The target is a response regulatory domain-containing protein from Alphaproteobacteria, and the sequence studied may represent a single domain of it.

Target sequence: MQIGVETSRAIENKRIFVVDDDEIIRAALQFMLHDENETHEVPGLQPAFAKAAESKPDLILLAASIVQGEGVSVLSQIRERIPGAKILVVADSVKDEIARQCLASGAHGVLAKPLTIESVREKVDVLLGRRVGFAIPLTVLKTP

Its binding site is largely helical. Target residues I24, A27, A28, F31, M32 and I117 form a nonpolar surface, bordered by charged residues and by the loop from K113 to T116. A 63-residue minibinder meets this site mainly through its first and third helices.

Starting binder sequence: PTYPEQYRRIMRLYKARWERIGADFEEFMRDYDRVDRAFLEYMRTGDKREFLRLFYEFLEKHL

Structure prediction before any mutation:
């Protein structure tokens, strides 16, 4: 284990798909994540599968509304067709039934309101294996 | 995309959606104007800290 090289955050170029029908949420999440990740906006699940066949994502931010509309089988479809990708479900609250169902069906986490830059980046960085020094995040005020 | 391009796209989307919904438009426009003033200062000085702080606050409130 390489201890002490945490400052090399950009050594892993990670690919993120933001899969949401809501153009504002998609664009805002891409804006929050783009500086430190290769972040792509994708308007739905079928375009996400097509894009993944060309460039596999490491992480998928998946709107809970897509799961509500298509059923929790979406999660197993993603695991089958994009194996290894982490799945972060974007929901109004961690207490929503759909959020609980997604976690039970294999989602790796839930990102819930408020969607702040700190909360979005924290959840993403944890799932991508980047988060260390978690106890003192405010001491790095120079970083976005 | 650059911060100016991303900012302009996002704010255009908000304005179009907000106009259609209509609720509390004056508060939205005050928030919009405050961020835009900070954006112009960022363009003048290169210091993005205040712009980003206000824009993230705007997104959190209206997202």

All structures described here are computed models, and the binding outcomes drawn from them are predictions, not measurements. Each variant is made from, and compared with, the best design up to that point, called the parent sequence.

## Variant I10V+E60F

Bearing I10V+E60F, the binder is predicted to bind the target less strongly. In the parent sequence, I10 of helix 1 rests against target A27 and F31, and E60 of helix 3 against target T116. The variant cannot be placed reliably, so contacts do not explain the loss. Neither edit is kept.

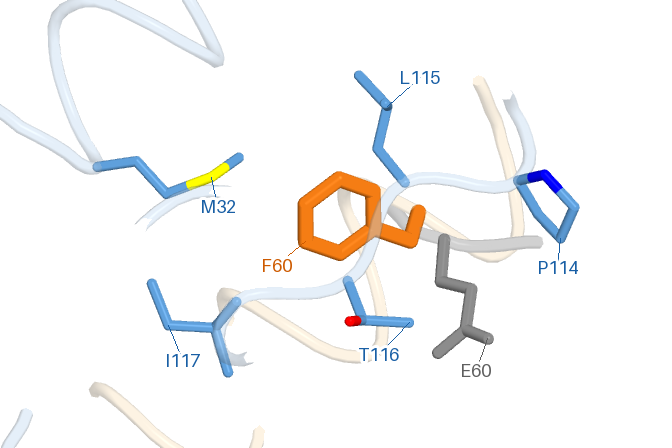
The E60F edit near target M32 and P114 to I117, with the old side chain gray, the new one orange and target residues blue. These views use one predicted model apiece and draw its polar contacts as dashes; the description keeps to bonds found in a majority of the models.

## Variant Y3I+Q6M

Once Y3I+Q6M is made, the modelled interaction is strengthened. Both helix 1 positions stay against target F31, giving up hydrogen bonds to target D35 and Q30, while M6 adds contact with target H34. Nonpolar packing may be worth more here than exposed hydrogen bonds, although the two contributions cannot be separated. Both edits enter the parent sequence.

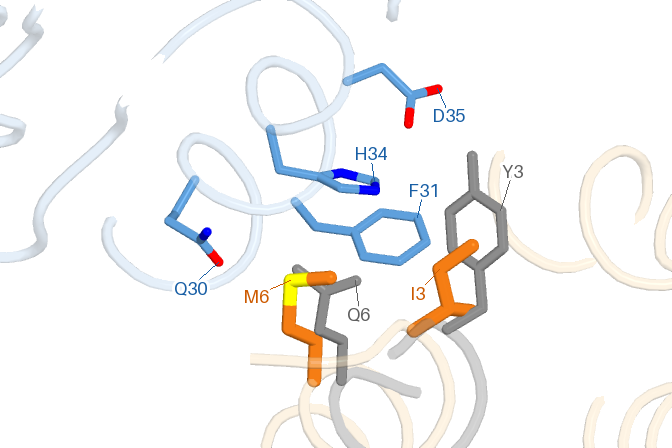
Y3I+Q6M beside target Q30, F31, H34 and D35.

## Variant R9K+L13H

The next pair, R9K+L13H, hurts predicted binding. On helix 1, K9 keeps the salt bridge to target E41 and avoids the arginine's close approach to target R26, while H13 touches target E23 and I24 as leucine does. The more polar histidine may suit I24 less well, but the contacts show no clear cause. The pair is set aside.

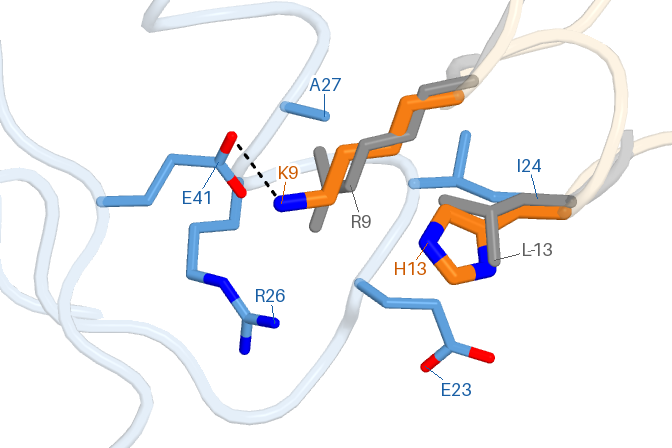
R9K+L13H with target E23, I24, R26, A27 and E41.

## Variant E60A

The E60A variant is expected to associate more readily than the parent sequence. Alanine preserves the contact with target T116 and removes a negative charge near target E118. Reduced repulsion, a smaller side chain or both could account for the gain, and the edit is carried forward.

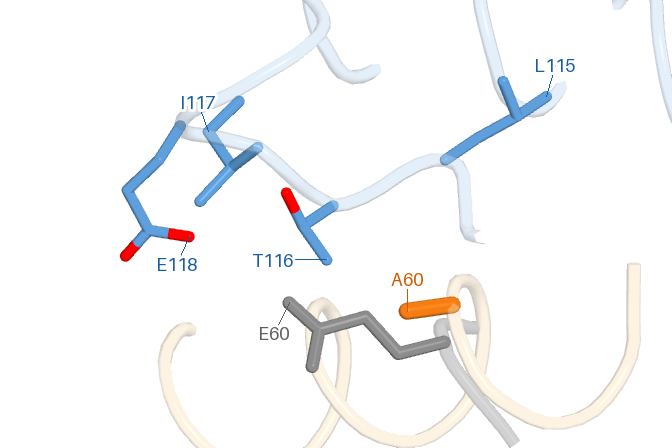
E60A alongside target L115 to E118.

## Variant K48A

With K48A, the binder's computed binding strength is about the same. Neither lysine nor alanine makes a lasting contact with the target from this helix 3 position, which probably explains the indifference. The parent sequence retains K48.

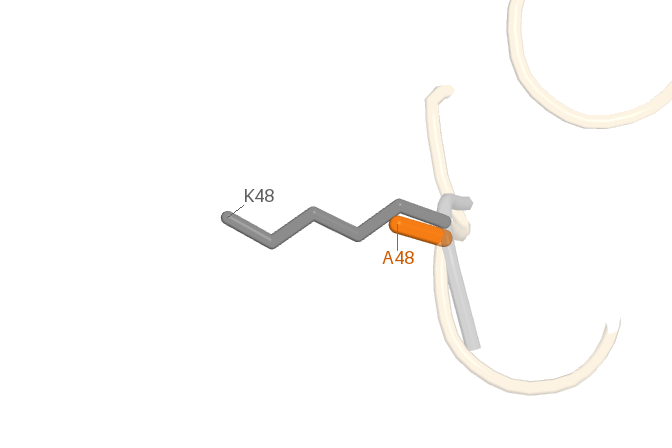
K48A, with no target residue near enough to be drawn.

## Variant Y56R

Once Y56R is introduced, the predicted interaction is severely undermined. The helix 3 tyrosine lies against target F31, M32 and I117, whereas arginine retains only I117 and brings its positive charge close to target R121. Contacts also shift elsewhere, with binder I3 leaving target F31. Lost packing and repulsion plausibly act together, and Y56 stays.

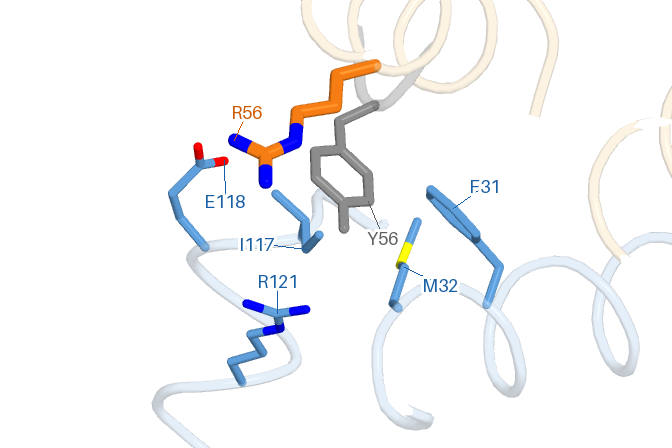
Y56R among target F31, M32, I117, E118 and R121.

## Variant A60L

The A60L edit greatly harms modelled binding. Leucine contacts target P114 in place of T116, while binder R9 loses a salt bridge to target E23 and binder Y56 parts from target M32. This suggests that bulk beside the target loop disturbs the seating of both helices. Alanine is retained.

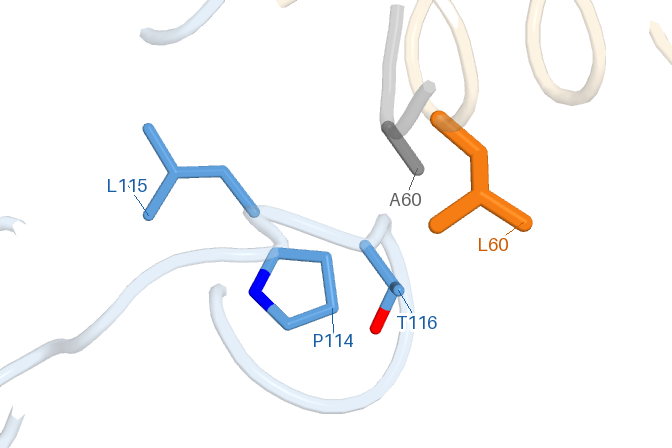
A60L next to target P114, L115 and T116.

## Variant M6D

The M6D variant is predicted to associate less readily than the parent sequence. Aspartate still touches target F31 but lacks methionine's contact with target H34. A short, charged group is probably a poor partner for an aromatic surface, and the edit is dropped.

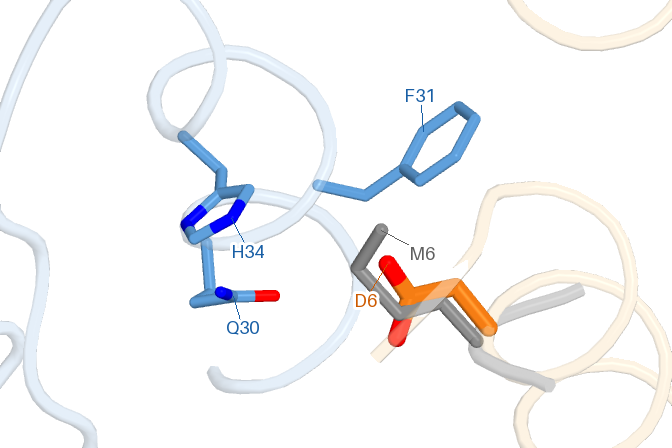
M6D facing target Q30, F31 and H34.

## Variant A60K

Bearing A60K, the binder is expected to bind far less strongly. Lysine keeps the contact with target T116, but binder Y56 and L59 lose target M32 and A28, respectively. Since glutamate, leucine and lysine all fare worse than alanine, size appears to matter here whatever the charge. A60 remains.

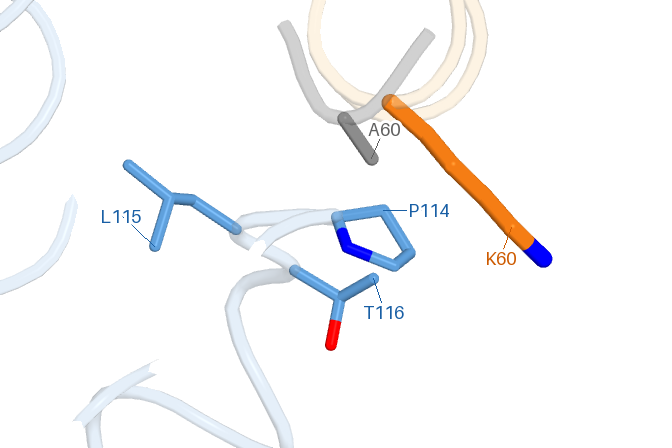
A60K beside the target loop residues P114 to T116.

## Variant M6Q+I10F

Once M6Q+I10F is made, the computed interaction is much weaker. Q6 maintains contact with target F31 and H34 and adds a hydrogen bond to the latter. Position 10 shifts from target A27 and F31 to I24 and A28, and binder L13 loses target I24. The larger ring may crowd helix 1, although neither edit is tested alone. Both are discarded.

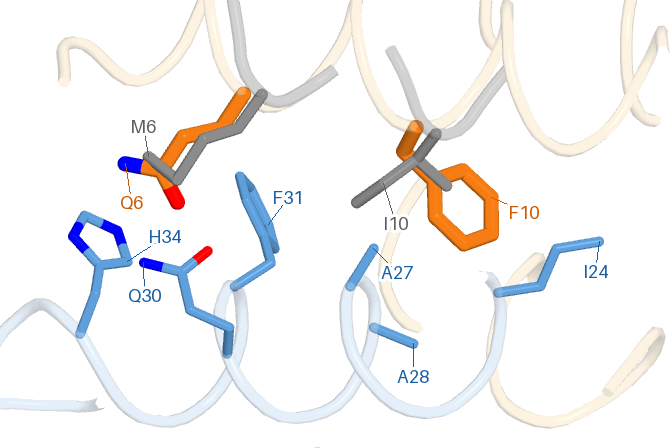
M6Q+I10F with target I24, A27, A28, Q30, F31 and H34.

## Variant R9M+L13F

The combination R9M+L13F lowers predicted affinity. Binder R9 forms salt bridges with target E23 and E41, whereas methionine only grazes target A27. F13 keeps leucine's partners, target E23 and I24. The missing salt bridges are a plausible cause, but an effect of the ring cannot be excluded. The parent sequence is unchanged.

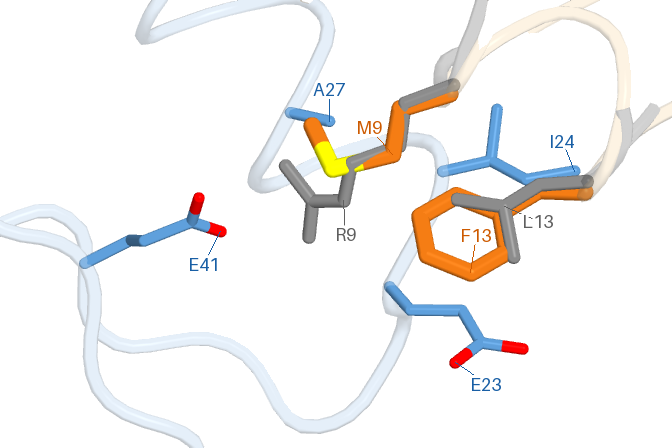
R9M+L13F near target E23, I24, A27 and E41.

## Variant F55P

The F55P variant is modelled as associating far less readily. Binder F55 lies against target F31, and no dependable complex emerges with proline in its place. Proline removes the aromatic ring and lacks a backbone hydrogen-bond donor, so it may also distort helix 3. F55 is kept.

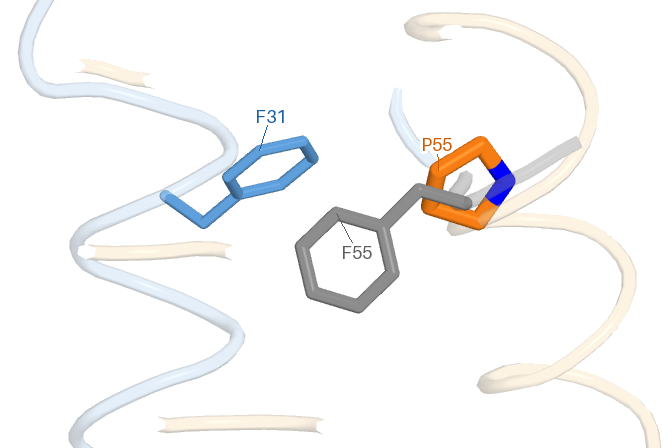
F55P opposite target F31.

## Variant I3S

With I3S, the binder is predicted to hold the target less strongly. Serine trades packing against target F31 for a hydrogen bond to target H34. Binder M6 and F51 gain contacts with target Q30 and F31, respectively, but these apparently do not replace the isoleucine, which is retained.

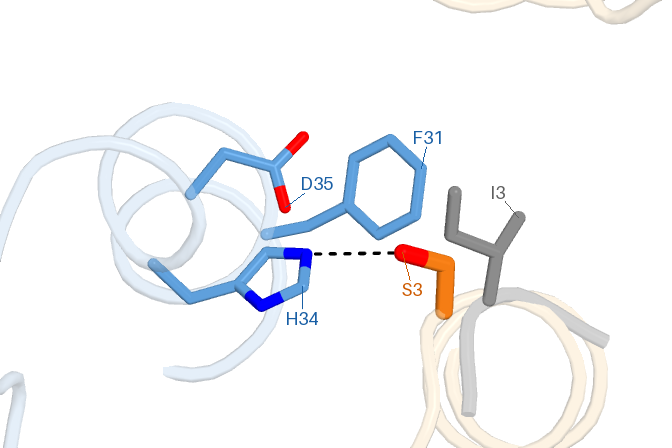
I3S with target F31, H34 and D35.

## Variant I10E+R17F

Once I10E+R17F is introduced, predicted binding falls sharply. In the parent sequence, I10 covers target A27 and F31, while R17, further along helix 1, pairs with target D22 and touches I24. The variant's placement is too uncertain to assign new contacts. A charge on the nonpolar surface and a lost salt bridge could each contribute, and neither edit is adopted.

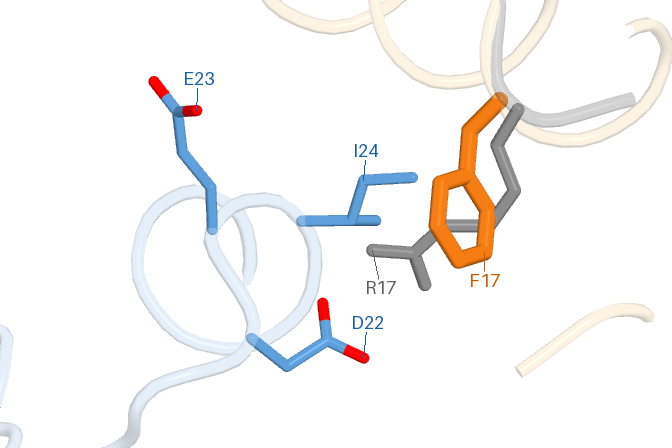
R17F near target D22, E23 and I24, with the variant overlaid on the pose of the parent sequence.

## Variant Y14M

The Y14M edit greatly helps predicted binding. Both side chains contact target I24 from helix 1, and elsewhere binder L63 loses target A28 and L115, so the contacts do not explain the gain. Flexible methionine may simply fit the branched I24 better than a rigid ring does. The edit joins the parent sequence.

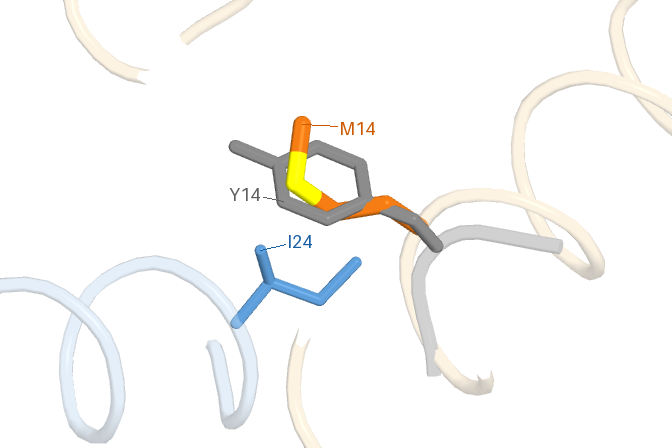
Y14M against target I24.

## Variant Y56E

The Y56E variant is expected to associate less readily than the parent sequence. Glutamate keeps target I117 but loses F31 and M32, and binder L59 and A60 leave target A28 and T116. As either charge is unfavorable at position 56, the loss of tyrosine's broad packing is the likely common cause. The edit is not kept.

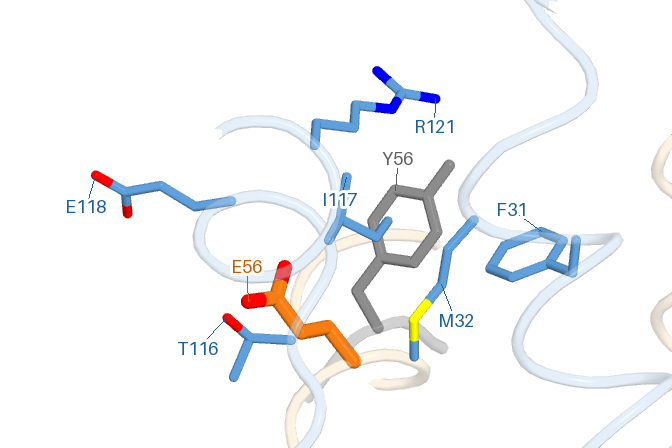
Y56E among target F31, M32, T116, I117, E118 and R121.

## The final design and the target's preferences

The best design overall carries Y3I+Q6M+Y14M+E60A. Its interface is modelled with confidence, and it is predicted to bind far more strongly than the starting binder.

Final binder sequence: PTIPEMYRRIMRLMKARWERIGADFEEFMRDYDRVDRAFLEYMRTGDKREFLRLFYEFLAKHL

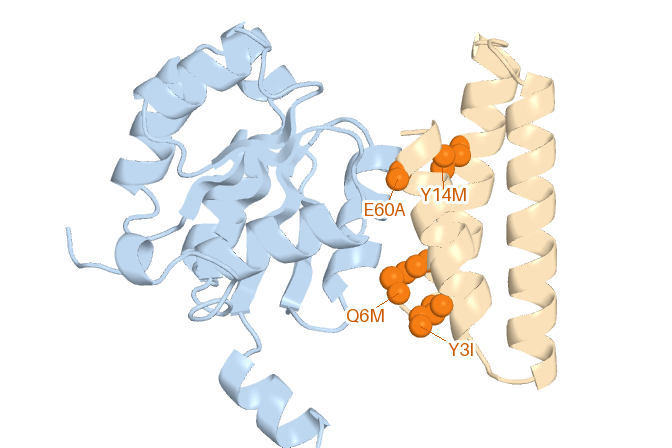
The whole final complex, with the target pale blue, the binder pale orange and the side chains of Y3I+Q6M+Y14M+E60A as orange spheres.

The predictions favor a binder that surrounds target F31 with nonpolar and aromatic side chains: I3, M6 and I10 from helix 1, and L52, F55 and Y56 from helix 3. Binder L59 extends this surface over target A28 and M32. A second cluster, binder L13, M14 and L63, covers target I24, with methionine strongly preferred to tyrosine at position 14. At the rim, binder R9 pairs with target E23 and E41, and binder R17 with target D22, although neither arginine is tested in isolation.

Binder position 60 is best left small, with alanine preferred among the residues tried. The models disfavor long side chains there, either charge at position 56, short polar residues at positions 3 and 6, and proline at position 55.